Designing an antibody against muconolactone delta-isomerase

An aspartate in a loop just past a glutamate-rich helix is the landmark of this site on muconolactone delta-isomerase from Sphingomonadaceae. The binder is an antibody Fv. Nothing here is measured in a lab: both structures and outcomes are computed.

The target: MDFMVEMEIGVPPDLDAETLADLTRRERERAVEIFEAGDFFQQVWVVPGQRSRIMICSAADAKELHETFQSLPAFPWCRFKVSPLIGQAPGAPICPVD

The starting binder: VH: EVKLEESGGGLVQPGGSMKLSCAASGFTSSGYYMDWVRQSPEKGLEWVAEIRARNSNYAIHYAESVKGRFTVSRDDSKSSVYLQMNSLRAEDTGIYYCSGGRFVYWGQGTLVTVSA VL: QVVLTQSPGIMSASPGEKVTITCSASSSLDYMYWFQQKPGTSPKLWIYSTDYLRSGVPARFRGSGSGTSYSLTISRMEAEDAATYYCQQKESYPVTFGGGTKLEIK

Predicted starting complex, target first:
């Protein structure tokens, strides 16, 4: 299944520097693992000027999608808005009149 | 927690066939690319094959040295990957590793010896 | 095919000594990966995306480089760092590894 995901992150601004550096390192490592490991991240965009991402993700179901996001070290500070997607054949109408 | 476990290695004569298995546990492998890598004293680490996942239509890539002789496959319902090796040669001798998640996870390896 | 040439093939270092291992690519790459392997064990991903350390890798390790020239550096050699190190590229098929550098402790 494909999902459009909007993610925002808000890390507490008063985390000490060592804790923030460790979180950043662990988050990068896990994100790169997921990104390189297979088909989960189809496309990821940075939204300029925001601590956010817009993504197209692929997972077997919503449970796998959720568990994959839970595996990110920064998950407790992330908000995800998930929209399941249905594929449309080339040449089908863009504005569905029905 | 994550484990990859290879099996099926052993001694085989030149021209023979052998099938290696890799069982994955501690993670769902169905969305992951899976690779076979072999190691010998003469050639060091040598990538053998990769099978991709559903969204890449399970695309397969082989090293030129094994193309036409080796077949990689996967059974996601069993969290398993296989390497069918045919027309084996002495230069195919080595330790065969199963690797997952684009070389993040590695099994212990299984020894394949091709010798008359 | 992208050929990776590691140098040196074998080296020794005393404790506290700076170590540099190089990996030269036959064509330009965006990223290099490094693996550590000790006898009787499988390779471990050590440095990813050129310069990021895997979790559990000591901070004395550093990856650097771009284009066709990459390196792994240990700022101060320790006995536990004795191992064989392999560079790898995986952005172009076939995936290729360097020939390895065996690092020994004096």
């Amino acid at each position: 299944m494909d999902f459009m995901v909007e993610m925002e992150i808000g890390v507490p601004p008063d985390l000490d520097a060592e804790t923030l550096a460790d979180l950043t390192r662990r988050e990068r490592e896990r994100a790169v693992e997921i990104f390189e490991a297979g088909d989960f991240f189809q496309q990821v965009w940075v939204v300029p000027g925001q601590r956010s991402r817009i993504m197209i993700c692929s997972a077997a179901d919503a449970k796998e999608l959720h568990e994959t996001f839970q595996s990110l070290p920064a998950f407790p500070w992330c908000r995800f808005k998930v929209s399941p997607l249905i594929g449309q054949a080339p040449g089908a109408p863009i504005c569905p009149v029905d | 927690e994550v484990k990859l476990e290879e099996s099926g290695g052993g001694l085989v004569q030149p021209g023979g066939s052998m099938k290696l298995s890799c069982a994955a546990s501690g993670f769902t492998s169905s969305g992951y690319y899976m690779d076979w890598v072999r190691q010998s004293p003469e050639k060091g680490l040598e990538w053998v094959a990769e099978i991709r996942a559903r969204n890449s239509n399970y695309a397969i890539h082989y090293a030129e040295s094994v193309k036409g002789r080796f077949t990689v496959s996967r059974d996601d319902s069993k969290s398993s990957v296989y390497l069918q090796m045919n027309s084996l040669r002495a230069e195919d001798t080595g330790i065969y590793y199963c690797s997952g998640g684009r070389f993040v996870y590695w099994g212990q390896g299984t020894l394949v010896t091709v010798s008359a | 095919q992208v050929v990776l040439t590691q140098s040196p093939g074998i080296m020794s270092a005393s404790p506290g000594e700076k170590v540099t291992i190089t990996c030269s690519a036959s064509s330009s790459l965006d990223y290099m990966y490094w693996f550590q392997q000790k006898p009787g064990t499988s390779p471990k991903l050590w440095i990813y995306s050129t310069d990021y350390l895997r979790s559990g890798v000591p901070a004395r390790f550093r990856g650097s480089g771009s284009g066709t020239s990459y390196s792994l550096t240990i700022s101060r050699m320790e006995a536990e760092d004795a191992a064989t190190y392999y560079c790898q590229q995986k952005e172009s098929y076939p995936v290729t590894f360097g020939g390895g550098t065996k690092l020994e402790i004096k």

Numbering is sequential along each chain. H: and L: mark the binder's heavy and light chains, and residues without a prefix belong to the target. Each variant is compared with the parent, the best design so far. At the start, heavy-chain loops CDR-H1 and CDR-H2 surround that aspartate, Asp39, while CDR-H3 and the light chain face the helix bearing Glu29, Glu33 and Glu36.

Is this binder improved by H:T28P/H:G31S/H:N55I? Prediction: it appears not; binding worsens greatly. In the parent, H:Thr28 grazes Glu64, H:Gly31 makes a backbone hydrogen bond with Asp39, and H:Asn55 bonds to Asp39, Gln42 and Ser58. The variant has no reliable pose, so contacts cannot identify a culprit.

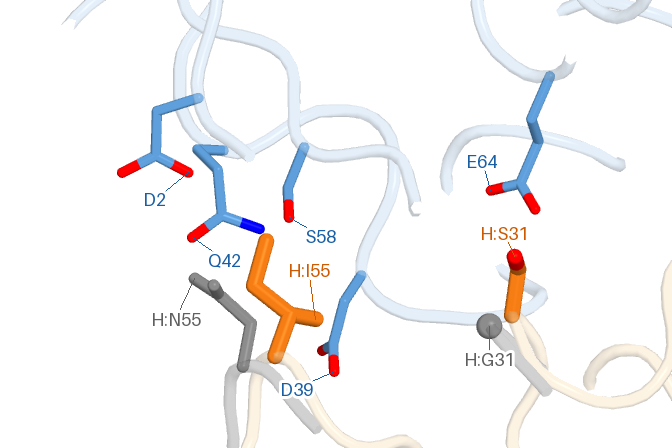
H:N55I and H:G31S near Asp39, Gln42 and Ser58, overlaid on the parent's pose, with old side chains gray, new ones orange and target residues blue. Here and below, any dashes link polar atoms that lie close in one sampled model; some don't hold up in repeat predictions, and the text doesn't count them.

Does H:N55H/H:S56D/L:Y48N hold the target more firmly than the parent does? Prediction: no, far less firmly. H:Asn55 and H:Ser56 both bond to Asp39 in the parent, and framework residue L:Tyr48 lies against Glu29 and Val32. Placing an acid beside Asp39 or losing the ring could hurt, but the variant docks too uncertainly to tell.

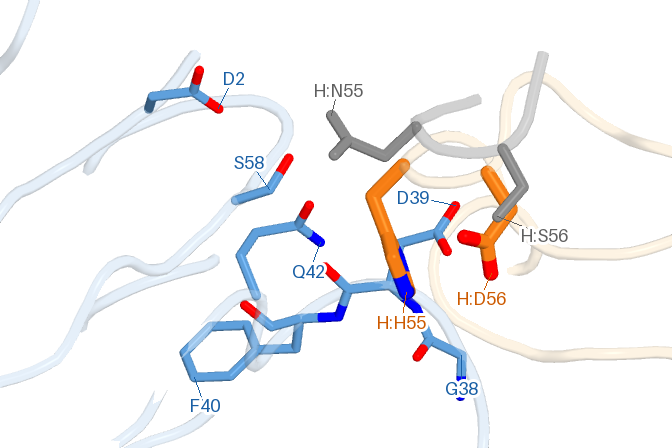
H:N55H and H:S56D near Asp39, Gln42 and Ser58, overlaid on the parent's pose.

Would ordering H:T28P alone give you a better binder? Prediction: no, an equivalent one. Proline only brushes Glu64, as threonine does, so this edge of CDR-H1 seems to tolerate the rigid ring without profiting from it. The parent stays.

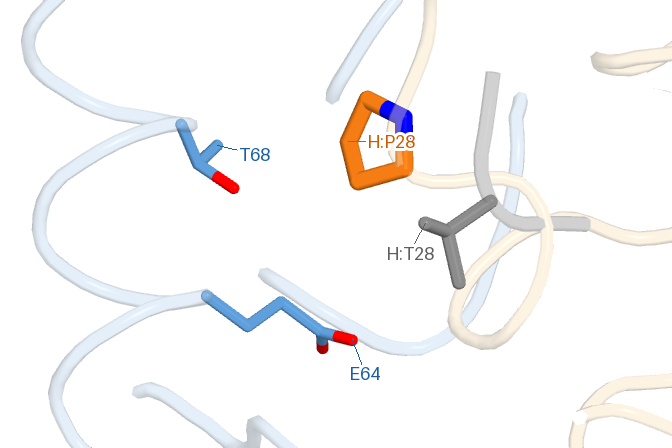
H:T28P beside Glu64 and Thr68.

Could H:T28P/H:G31S/H:V104L weaken the interaction? Prediction: unlikely; it should strengthen it. H:Pro28 now rests against Glu64, H:Ser31 keeps the backbone bond with Asp39, and H:Leu104 in CDR-H3 meets Glu33 as valine does, although H:Asn55 loses its bond to Ser58. Closer packing may explain the gain, but no single mutation can claim it. This variant becomes the parent.

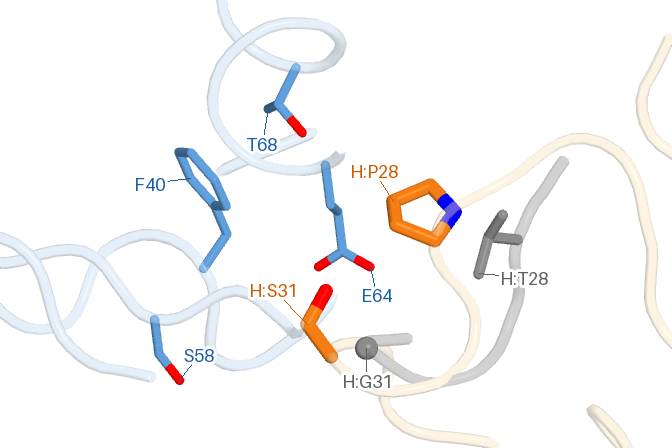
H:G31S and H:T28P with Phe40, Ser58, Glu64 and Thr68.

What does H:A53Q/L:L53I do to the interaction? Prediction: it loosens it sharply, leaving no dependable pose. H:Ala53 and L:Leu53 make only glancing contact in the parent, with Asp39 and Glu29 respectively. Glutamine may crowd CDR-H2, or isoleucine may disturb CDR-L2.

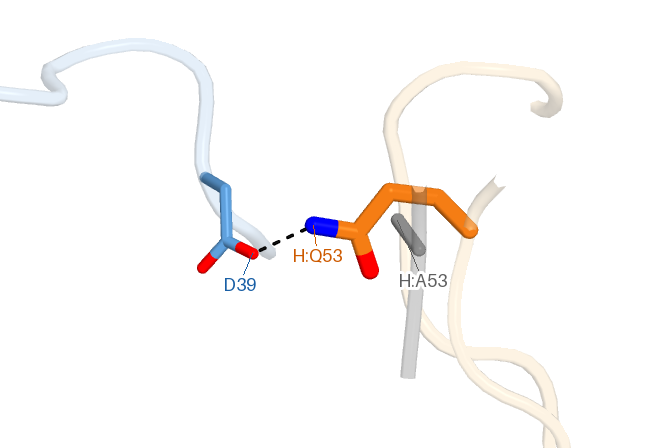
H:A53Q beside Asp39.

Is the binder improved by H:S29F/H:N55I? Prediction: it appears so. H:Phe29 grazes Glu64, where serine has no steady contact. H:Ile55 keeps the backbone bond to Asp39 and extends its packing from Asp39 and Gln42 to Ser58. Next door, H:Arg54 gains hydrogen bonds to Ser58 and the Met1 backbone, suggesting that CDR-H2 sits better against the target's strands. Both mutations carry forward.

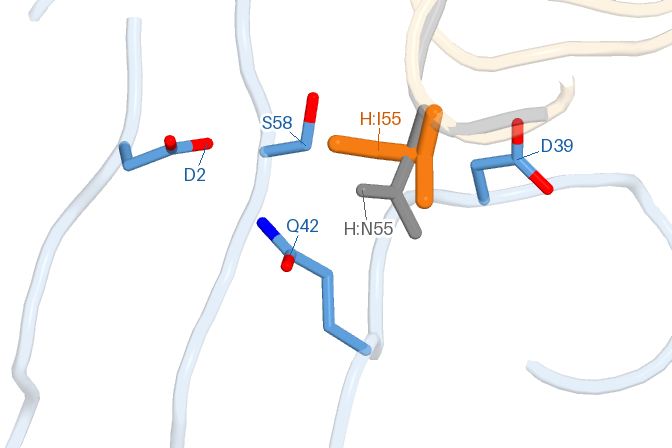
H:N55I with Asp2, Asp39, Gln42 and Ser58.

Does H:S31L leave the target more firmly bound? Prediction: no, much less firmly. Leucine keeps serine's contacts with Asp39 and Phe40 and adds Ser58 and Ala59. However, H:Arg54 loses its salt bridge with Asp2 and its bonds to Met1 and Ser58. The larger side chain probably displaces the arginine, so extra packing comes at a high price.

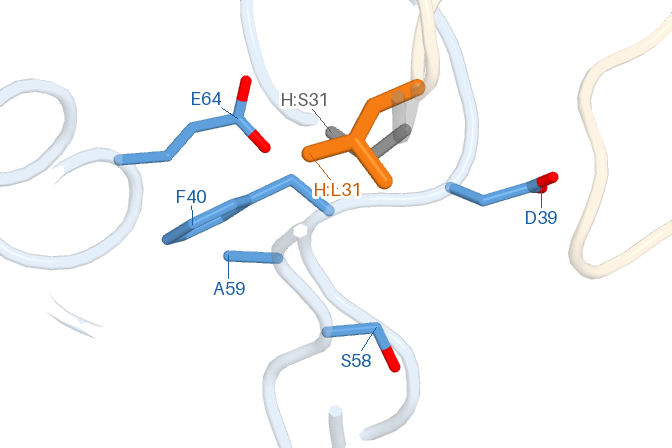
H:S31L with Asp39, Phe40, Ser58 and Ala59.

Would H:Y33R be a better binder to order? Prediction: no, a far worse one, with no trustworthy pose. The parent's H:Tyr33 bonds to the Ala37 backbone, covers Gly38 and Asp39, and also hydrogen-bonds to Asp39. Arginine offers a complementary charge, but its flexible chain apparently cannot replace a flat ring against this loop.

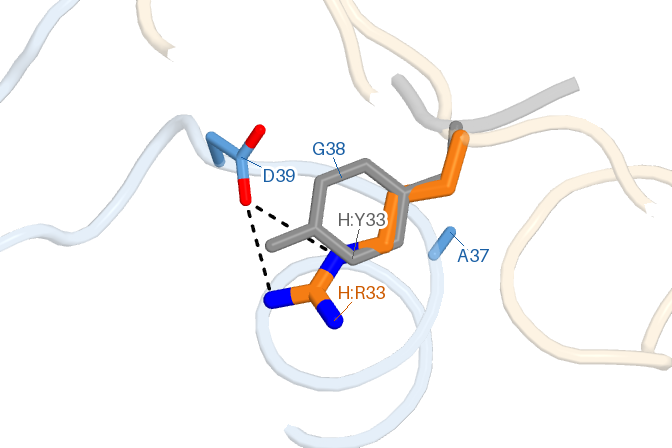
H:Y33R with Ala37, Gly38 and Asp39.

Could H:L104D weaken the interaction? Prediction: yes, it likely weakens it severely. Aspartate still meets Glu33, but where leucine offers a neutral surface, it brings a second negative charge close. Repulsion is the likely cause.

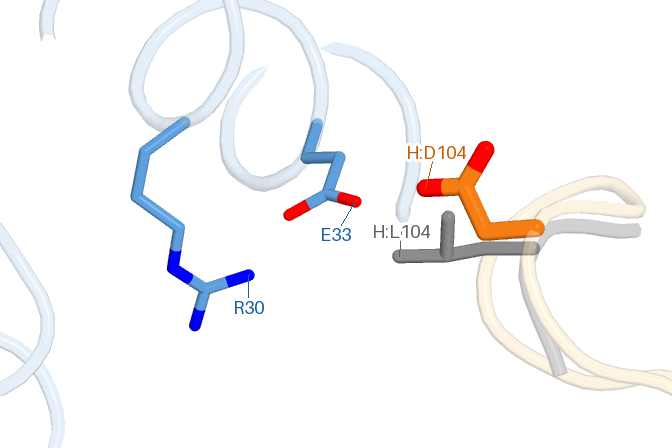
H:L104D beside Arg30 and Glu33.

What does H:I55N/L:Y52Q do to the interaction? Prediction: nothing notable; the interaction holds. H:Asn55 makes the same contacts as isoleucine, while L:Gln52 gives up tyrosine's packing on Arg28. H:Tyr33 loses a bond to Asp39, and H:Arg54 settles against Met1. Unless the effects cancel, neither replaced side chain is essential. The parent is kept.

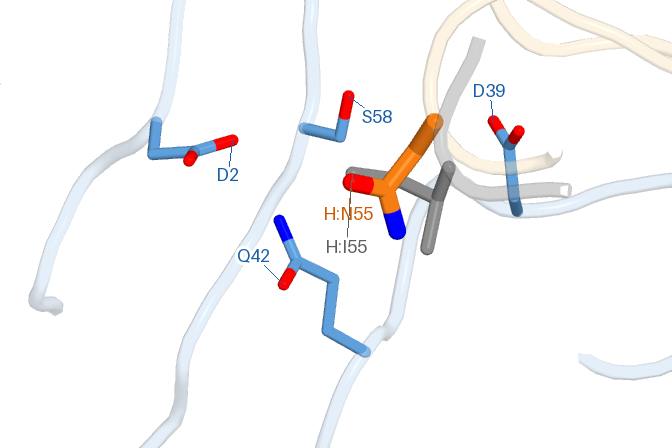
H:I55N with Asp2, Asp39, Gln42 and Ser58.

Is the binder improved by H:Y32F? Prediction: it appears so. Phenylalanine packs against Ala37 just as tyrosine does, and H:Tyr105 gains a hydrogen bond to Arg30. Alanine's methyl group suits a nonpolar ring, and dropping the hydroxyl may let neighbouring residues settle. This variant is the new parent.

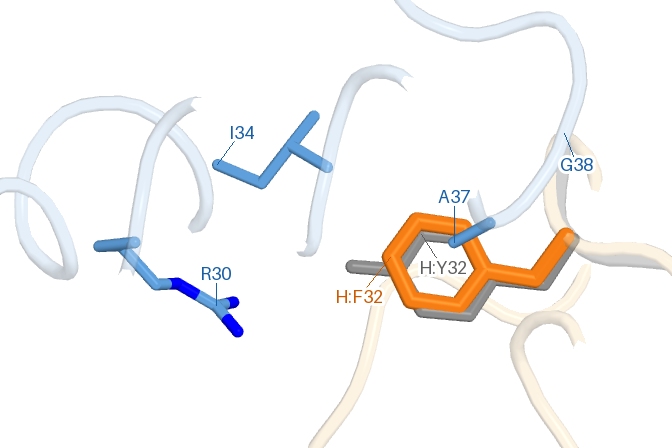
H:Y32F with Arg30, Ile34, Ala37 and Gly38.

Does H:P28V/H:G101D/L:Y48H grip the target more firmly than the parent? Prediction: no, far less firmly, and its placement is uncertain. In the parent, H:Pro28 lies on Glu64 and Thr68, H:Gly101 skims Ala37, and L:Tyr48 covers Glu29 and Val32. A new acid near the acidic helix is one suspect. The loss of L:Tyr48, shared with an earlier poor variant, is another.

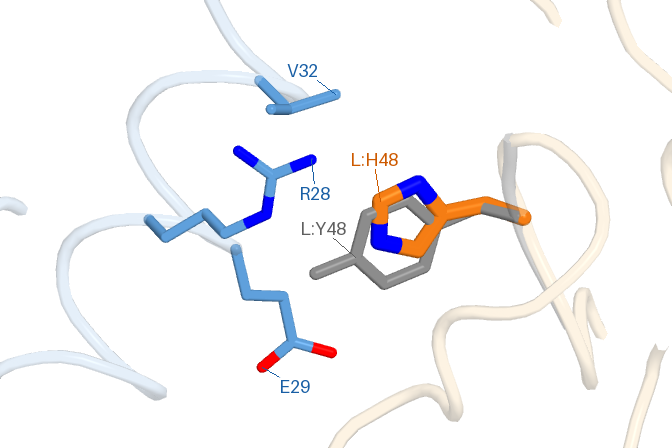
L:Y48H with Arg28, Glu29 and Val32, overlaid on the parent's pose.

Would ordering H:I55T get you a better binder? Prediction: no, a comparable one. Threonine keeps the backbone bond to Asp39 and adds a side-chain bond, but no longer packs on Ser58. H:Tyr33 and H:Ser56 each lose a bond to Asp39, while L:Tyr48 gains one to Arg28. The exchanges seem to balance, and isoleucine stays.

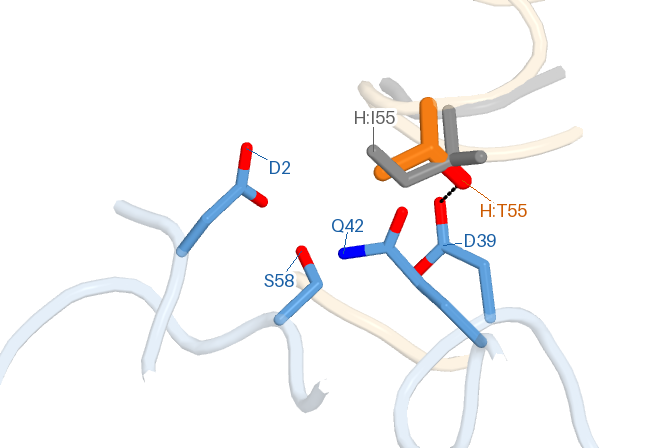
H:I55T with Asp2, Asp39, Gln42 and Ser58.

Could H:F29S/H:S31G/H:A53S weaken the interaction? Prediction: yes, it likely weakens it greatly, with no convincing pose. Two mutations restore starting residues, removing the side chains that touch Glu64 and Phe40, and the third puts a hydroxyl near Asp39. CDR-H1 may lose its shape, though this is also the second poor variant to replace H:Ala53.

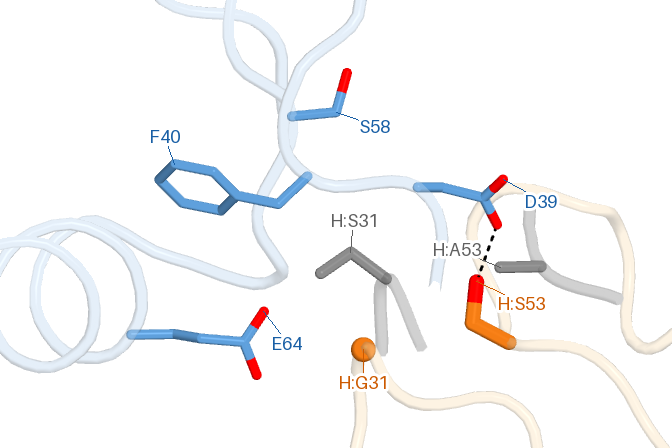
H:S31G and H:A53S with Asp39, Phe40, Ser58 and Glu64.

What does H:S30L/H:Y33N do to the interaction? Prediction: it loosens it drastically, and no clear pose emerges. In the parent, H:Ser30 hydrogen-bonds to Glu64 and the Ala60 backbone, which a leucine side chain cannot do. Asparagine is probably too short to cover Gly38 and Asp39 as H:Tyr33 does. Either loss could matter.

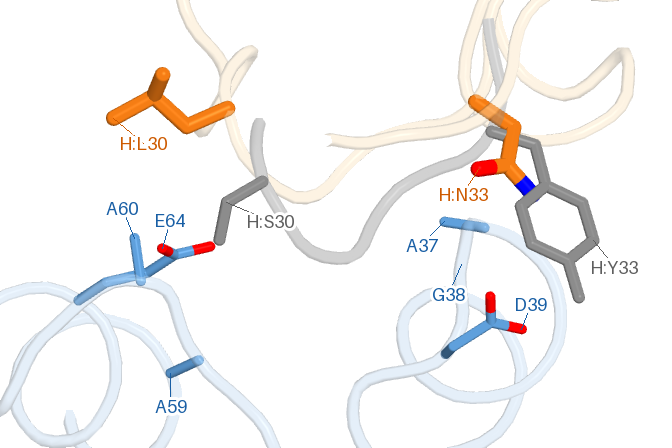
H:Y33N and H:S30L with Ala37, Gly38, Asp39, Ala60 and Glu64.

Is the binder improved by H:S30I/H:L104Y? Prediction: it appears not; binding is much worse. H:Ile30 packs against Ala59 and Ala60 but forfeits both of serine's hydrogen bonds. H:Tyr104 keeps contact with Glu33 and adds a bond to Glu36, while H:Tyr105 and L:Arg54 gain contacts with Glu33 and Glu29 respectively. The lost serine bonds may outweigh all this, though tyrosine's bulk could also be responsible.

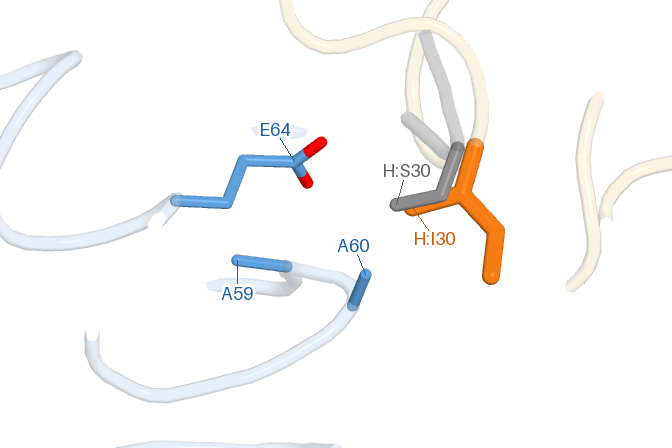
H:S30I with Ala59, Ala60 and Glu64.

Does L:K90D leave the target more firmly bound? Prediction: no, less firmly. The parent's lysine in CDR-L3 forms a salt bridge with Glu36, whereas the short, acidic aspartate finds no steady partner. L:Tyr33 also stops packing against Glu36, and a new contact between H:Phe32 and Ile34 apparently does not compensate.

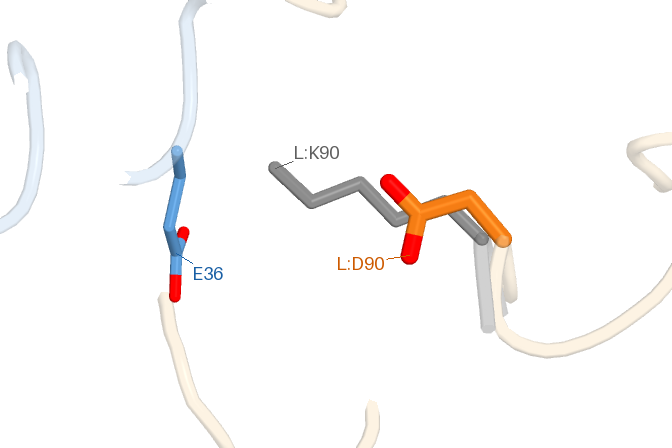
L:K90D beside Glu36.

The best design overall is therefore the parent established by H:Y32F. It carries H:T28P/H:S29F/H:G31S/H:Y32F/H:N55I/H:V104L with an unchanged light chain, and is predicted to bind far better than the start, in a confidently modelled pose.

Its sequence: VH: EVKLEESGGGLVQPGGSMKLSCAASGFPFSSFYMDWVRQSPEKGLEWVAEIRARISNYAIHYAESVKGRFTVSRDDSKSSVYLQMNSLRAEDTGIYYCSGGRFLYWGQGTLVTVSA VL: QVVLTQSPGIMSASPGEKVTITCSASSSLDYMYWFQQKPGTSPKLWIYSTDYLRSGVPARFRGSGSGTSYSLTISRMEAEDAATYYCQQKESYPVTFGGGTKLEIK

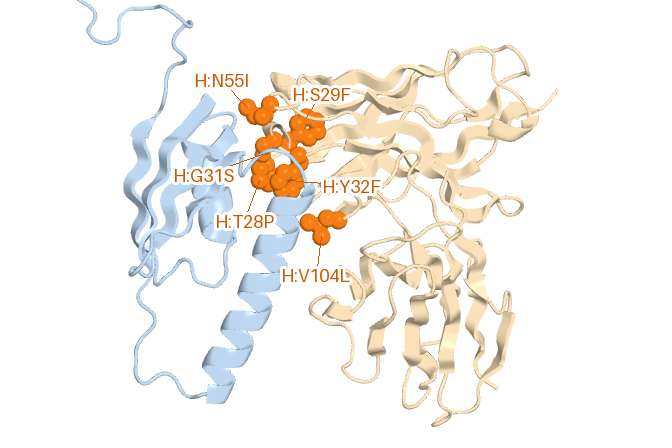
The final complex, with the target pale blue, the binder pale orange and side chains that differ from the start as orange spheres.

What does this target want from a binder? Around Ala37 to Asp39, the predictions favor backbone hydrogen bonds, tyrosine at H:33, phenylalanine at H:32 and a small residue at H:31, which appears to leave H:Arg54 room to reach Asp2 and Ser58. H:55 is permissive, accepting isoleucine, asparagine or threonine. Along the acidic helix, they favor a neutral side chain such as leucine at H:104 against Glu33, and lysine at L:90 to pair with Glu36.

Keeping H:Ser30, H:Ala53, H:Ser56 and L:Tyr48 also looks prudent, although each is changed only alongside other mutations. The predictions argue against acids facing the glutamates, bulk at H:31, and trading hydrogen bonds or salt bridges for extra packing.